The target is a MORN repeat variant from Bacillota.

Target sequence: MEIKVLTKEYVLNNGVDFEELWNEYCSDRILDKPENEGGKPFTGLVYELYNNNELNYYCFYKDGFEHGDYVEFYENGNIQSAQYMKYGSIVGKEETWFKSGMLKSVAEYEYGVCLNLKEWNEKGVLIKEKLEPTEDDLKIINSQKDWYKSIGME

Starting binder sequence: MIHYPSVDPYEPGLSYVEVVENRAGSIIVVYYPSRVDAYLVASKDFPPRWRTESRLEALVERFRRK

All structures and binding effects described here are computed, and none has been measured.

If the p.Ser6Leu variant were made, would it lose grip on the target? Yes, its predicted grip is far looser than the starting design's. The binder's Ser6 sits in a loop and just brushes target Trp147, while the leucine variant has no reliable bound model. So light a contact does not explain so large a loss, and serine stays.

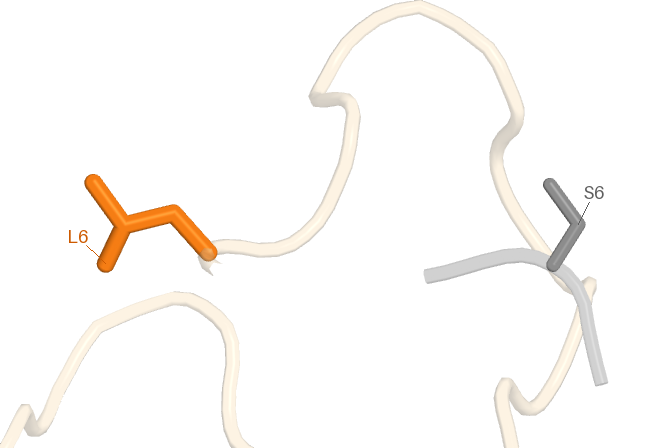
The p.Ser6Leu variant is laid onto the earlier pose, with the old side chain gray and the new one orange; target residues, blue in close-ups, are too distant to draw here. Dashes in these pictures mark polar contacts in a single prediction; only those that persist from model to model count as bonds in the text.

Would p.Arg55Asn bind less well than the starting design? No, it is predicted to bind better. In the binder's helix, Arg55 lies against target Tyr70 and Gln83 and forms a salt bridge with Glu72. Asparagine trades these contacts for a hydrogen bond to Gln83. A short amide may suit this polar partner, though contacts also shift elsewhere, with binder Asn22 and Ala24 reaching target Asn23. The edit is carried forward.

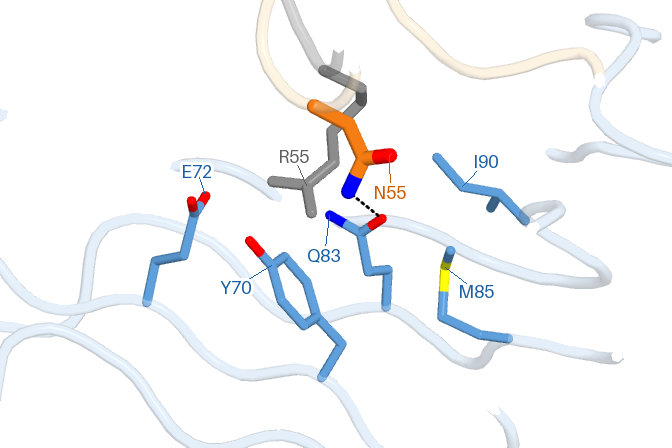
The p.Arg55Asn edit is shown with target Tyr70, Glu72, Gln83, Met85 and Ile90.

Is there any binding benefit from p.Ser43Leu? None, it is a large predicted liability against the best design so far. The binder's loop residue Ser43 rests on target Ser27, and with leucine the binder cannot be placed with confidence. A bulky side chain may not fit there, so serine remains.

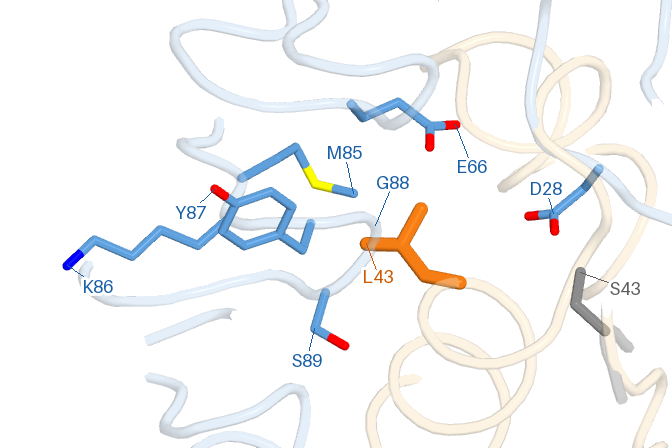
The p.Ser43Leu variant is laid onto the earlier pose, near target Asp28, Glu66 and Met85 through Ser89.

If we make p.Tyr4Ile + p.Pro48Thr + p.Phe63Met + p.Arg65Phe, do we lose affinity? Yes, predicted affinity falls sharply. Beforehand, binder Pro48 touches target Trp147 and hydrogen-bonds through its backbone to Gln144, binder Phe63 lies on target Asn23 and Asp28, and binder Arg65 pairs with target Glu48. Binder Tyr4 has no steady partner. The variant yields no trustworthy complex and is dropped, with no single edit identifiable as the cause.

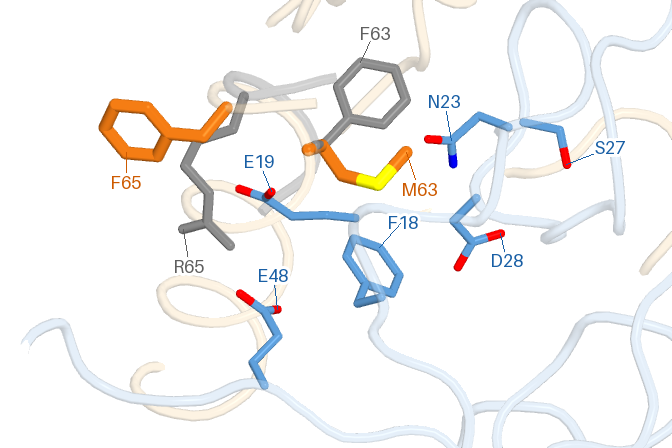
The p.Phe63Met + p.Arg65Phe edits appear with target Phe18, Glu19, Asn23, Ser27, Asp28 and Glu48.

Would a binder carrying p.Arg23Pro + p.Ala24Leu + p.Asp37Leu + p.Ser43Thr lose grip? Yes, its modelled grip loosens. Binder position 24 exchanges target Asn23 and a backbone hydrogen bond with Cys26 for packing against Trp22. Binder Leu37 removes a like-charge encounter with target Asp137 but loses a hydrogen bond to the Cys114 backbone. Binder Thr43 only grazes target Ser27, and binder position 23 has no steady contact either way. Lost hydrogen bonds may outweigh the new packing, and the set is discarded.

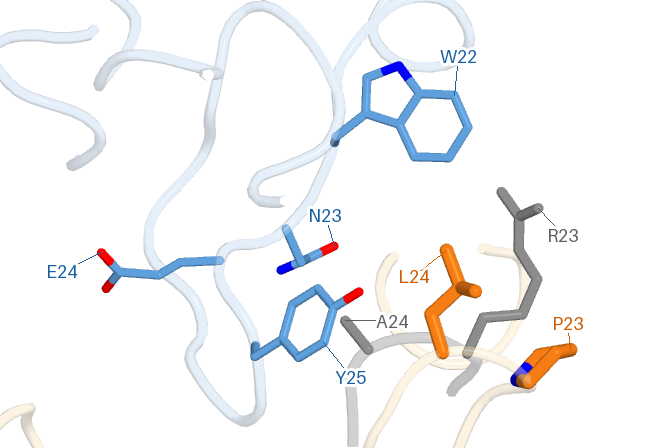
The p.Arg23Pro + p.Ala24Leu edits are shown with target Trp22, Asn23, Glu24 and Tyr25.

Would p.Tyr4Arg + p.Asp37Gln + p.Arg49Gln + p.Asn55Val bind less well than the best design so far? Yes, far less well in the prediction, with no dependable bound arrangement. The edits remove the charge that pairs binder Arg49 with target Asp28 and the amide that links binder Asn55 to target Gln83. Either loss could matter, as could the other edits, and none is kept.

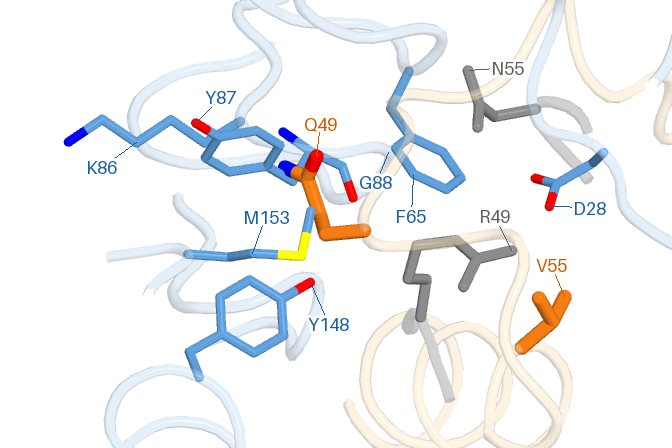
The p.Arg49Gln + p.Asn55Val edits are laid onto the earlier pose, with target residues including Asp28, Phe65 and Gly88.

Does binding gain anything from p.Ile2Leu + p.Tyr10Pro + p.Pro48Val + p.Arg49Lys? No, the set is a predicted liability and is left behind. Binder Val48 keeps the backbone bond to target Gln144 but lacks proline's packing against Trp147. Binder positions 2 and 10 lose touch with target Cys26 and Ile140, respectively, while binder Lys49 preserves the salt bridge to target Asp28. Reduced packing is a plausible cause, though the edits cannot be separated.

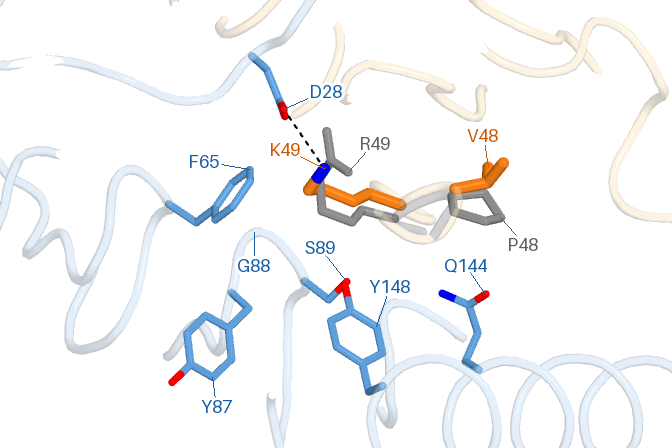
The p.Pro48Val + p.Arg49Lys edits appear with target residues including Asp28, Phe65, Gly88 and Gln144.

If we make p.Ile2Leu + p.Ala24Asn + p.Leu59Val + p.Lys66Arg, does affinity suffer? Yes, computed affinity drops steeply, and the set is rejected. Originally, binder Ile2 and Ala24 contact target Cys26, binder Leu59 rests on target Asp28, and binder Lys66 hydrogen-bonds to the backbone of target Phe18, Glu19 and Leu21. Without a credible model of the new complex, contacts cannot show which edit matters.

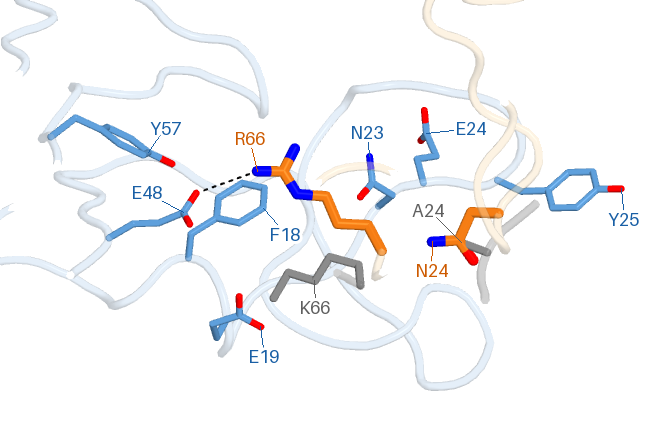
The p.Ala24Asn + p.Lys66Arg edits are shown with target residues including Phe18, Glu19 and Asn23.

If the p.Tyr10Thr variant were made, would its grip slacken? No, its predicted grip tightens, and the edit is kept. The binder's loop residue Tyr10 leans on target Ile140, whereas threonine has no steady partner, so local contacts do not explain the gain. It may be indirect: binder Ser26, Ile28 and Arg35 pick up target Cys26, Ser27 and Asp136, respectively, while binder Asn22 and Ala24 let go.

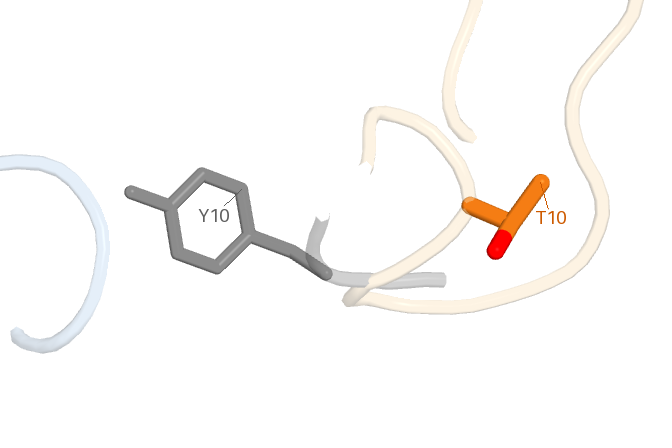
For p.Tyr10Thr, the old binder is laid onto the new pose, with no target residue near enough to draw.

Would p.Trp50Tyr bind less well than the best design so far? Yes, it is expected to, so tryptophan stays. At this binder strand position, both residues make a backbone hydrogen bond to target Ser89 and lie against Ile140 and Gln144. Tyrosine also touches target Gly112, so the contacts offer no clear reason for the decline.

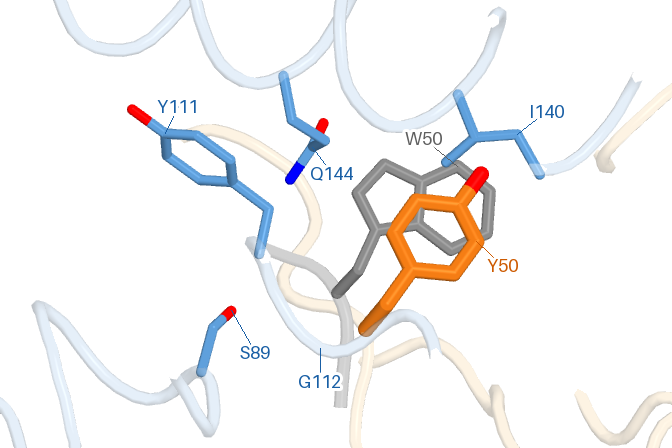
The p.Trp50Tyr edit appears with target Ser89, Tyr111, Gly112, Ile140 and Gln144.

Is there any benefit from p.Phe46Thr + p.Trp50Tyr + p.Arg51Lys + p.Asn55Gln? None, together they harm predicted binding and are set aside. Binder Phe46 nestles against target Phe65 and Met153, whereas threonine only skims Ser27 and Phe65. Binder Tyr50 leaves target Ile140 and meets Ile90, Tyr111 and Gly112. Binder Lys51 lacks arginine's bridge to target Asp28, and binder Gln55 retains the bond to target Gln83. Lost hydrophobic contact may contribute, but this trial isolates no cause.

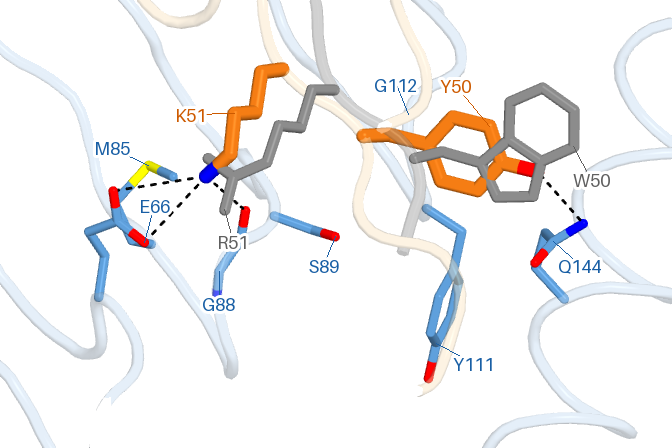
The p.Trp50Tyr + p.Arg51Lys edits are shown with target residues including Glu66, Gly88, Ser89 and Tyr111.

If we make p.Arg51Lys alone, do we lose affinity? No, we gain predicted affinity, and the edit is carried forward. The binder's strand residue Arg51 forms salt bridges with target Asp28 and Glu66 and a hydrogen bond to the Gly88 backbone. Lysine keeps the Glu66 bridge and the Gly88 bond, suggesting that a compact positive group is enough. A new salt bridge from binder Arg65 to target Glu19 may also help.

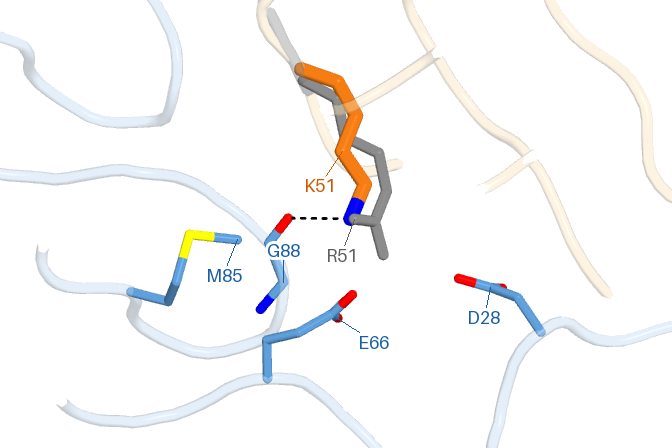
The p.Arg51Lys edit appears with target Asp28, Glu66, Met85 and Gly88.

With binder Lys51 in place, would p.Trp50Tyr lose grip? Yes, the modelled grip loosens, and the edit is not adopted. Tyrosine again preserves the contacts with target Ser89, Ile140 and Gln144 and adds Gly112. Binder Ser26, Ile28 and Arg35 lose contacts while binder Asn22 and Ala24 gain them, so the cost may lie away from the edit.

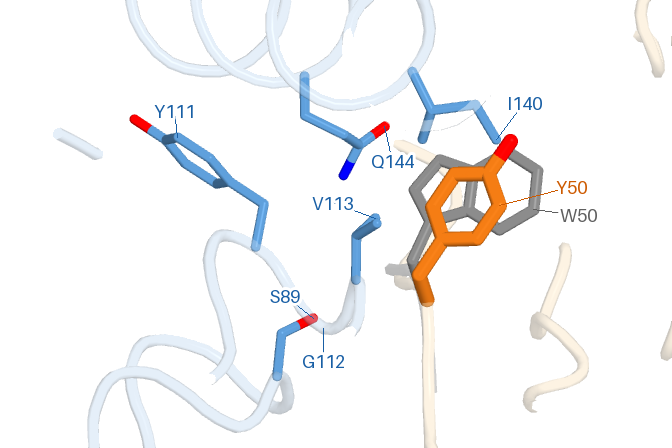
The p.Trp50Tyr edit is shown with target Ser89, Tyr111, Gly112, Val113, Ile140 and Gln144.

Would p.Ile27His + p.Pro33Asp + p.Phe46Asp + p.Trp50Tyr bind less well than the best design so far? No, it is predicted to bind better, and all four edits are kept. Binder His27 settles against target Cys26, which isoleucine only brushed, and binder Asp33 just reaches target Ile140. Binder Asp46 gives up target Met153, stays against Phe65 and hydrogen-bonds to Ser27, despite the like charge of nearby Glu24. Binder Tyr50 adds target Gly112 as before. Since tyrosine alone is unfavorable in the predictions, the gain presumably comes from the other edits or from the combination.

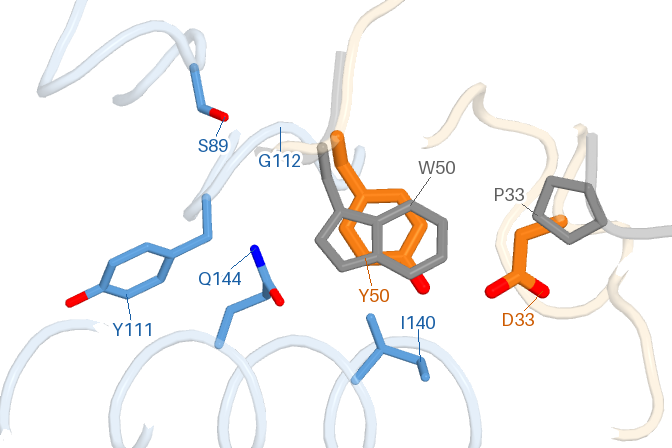
The p.Pro33Asp + p.Trp50Tyr edits appear with target Ser89, Tyr111, Gly112, Ile140 and Gln144.

Does p.Phe63Leu bring any binding benefit? None, it is a severe predicted liability. From the binder's helix, Phe63 covers target Asn23, Ser27 and Asp28. Leucine holds no steady contact, and the binder shifts on the target. The broad aromatic ring probably seats the helix in a way that leucine cannot, so phenylalanine stays.

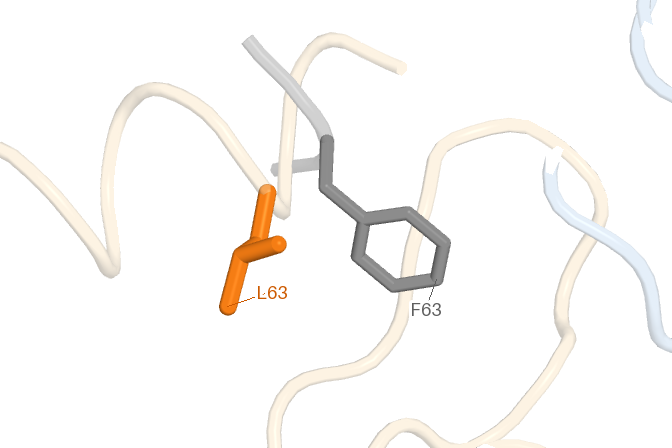
For p.Phe63Leu, the old binder is laid onto the new pose, with no target residue close enough to show.

If we make p.Ser43Ala, do we lose affinity? No, predicted affinity is about the same. Both binder residues rest on target Ser27, which suggests that the hydroxyl is dispensable and, given the leucine result, that small size matters more. With no clear gain, serine remains.

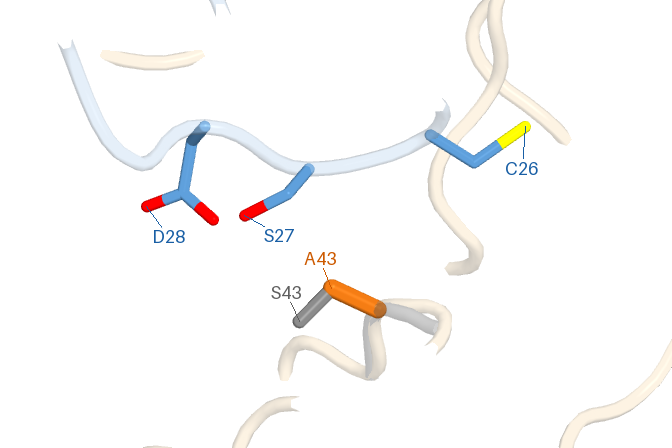
The p.Ser43Ala edit is shown with target Cys26, Ser27 and Asp28.

The best design overall carries p.Tyr10Thr + p.Ile27His + p.Pro33Asp + p.Phe46Asp + p.Trp50Tyr + p.Arg51Lys + p.Arg55Asn. It is predicted to bind far better than the start, with a confidently modelled interface.

Final binder sequence: MIHYPSVDPTEPGLSYVEVVENRAGSHIVVYYDSRVDAYLVASKDDPPRYKTESNLEALVERFRRK

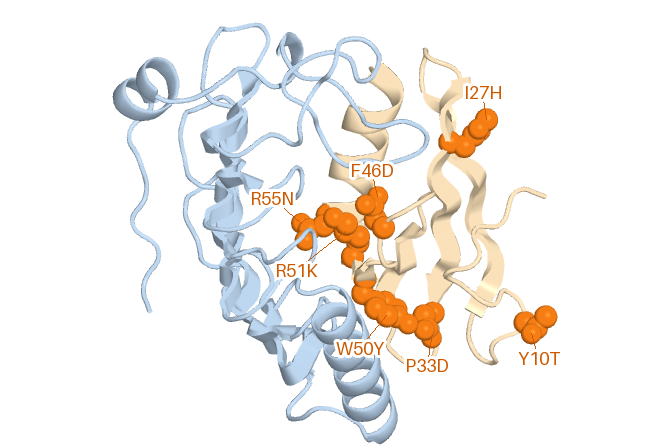
The whole final complex has the target pale blue, the binder pale orange and the side chains that differ from the start as orange spheres.

What, then, does this target want from a binder? The predictions favor positive side chains facing its acidic residues: binder Arg49 at target Asp28, binder Lys51 at target Glu66, and binder Arg62 and Arg65 at target Glu48. Single edits support lysine over arginine at binder position 51, a short amide at 55 facing target Gln83, and threonine over tyrosine at binder position 10.

Along the target's Asn23 to Asp28 loop, the predictions favor an aromatic ring at binder position 63 and a small residue at 43, while binder His27 and Asp46 have support only as part of a group. Binder Pro47 and Pro48 cover target Trp147, and an aromatic residue at binder position 50 lies against target Ile140 and Gln144, with tryptophan preferred when that position alone changes. The predictions argue against leucine at binder position 6, 43 or 63, and against sets of edits that strip away several established salt bridges, hydrogen bonds or packing contacts at once.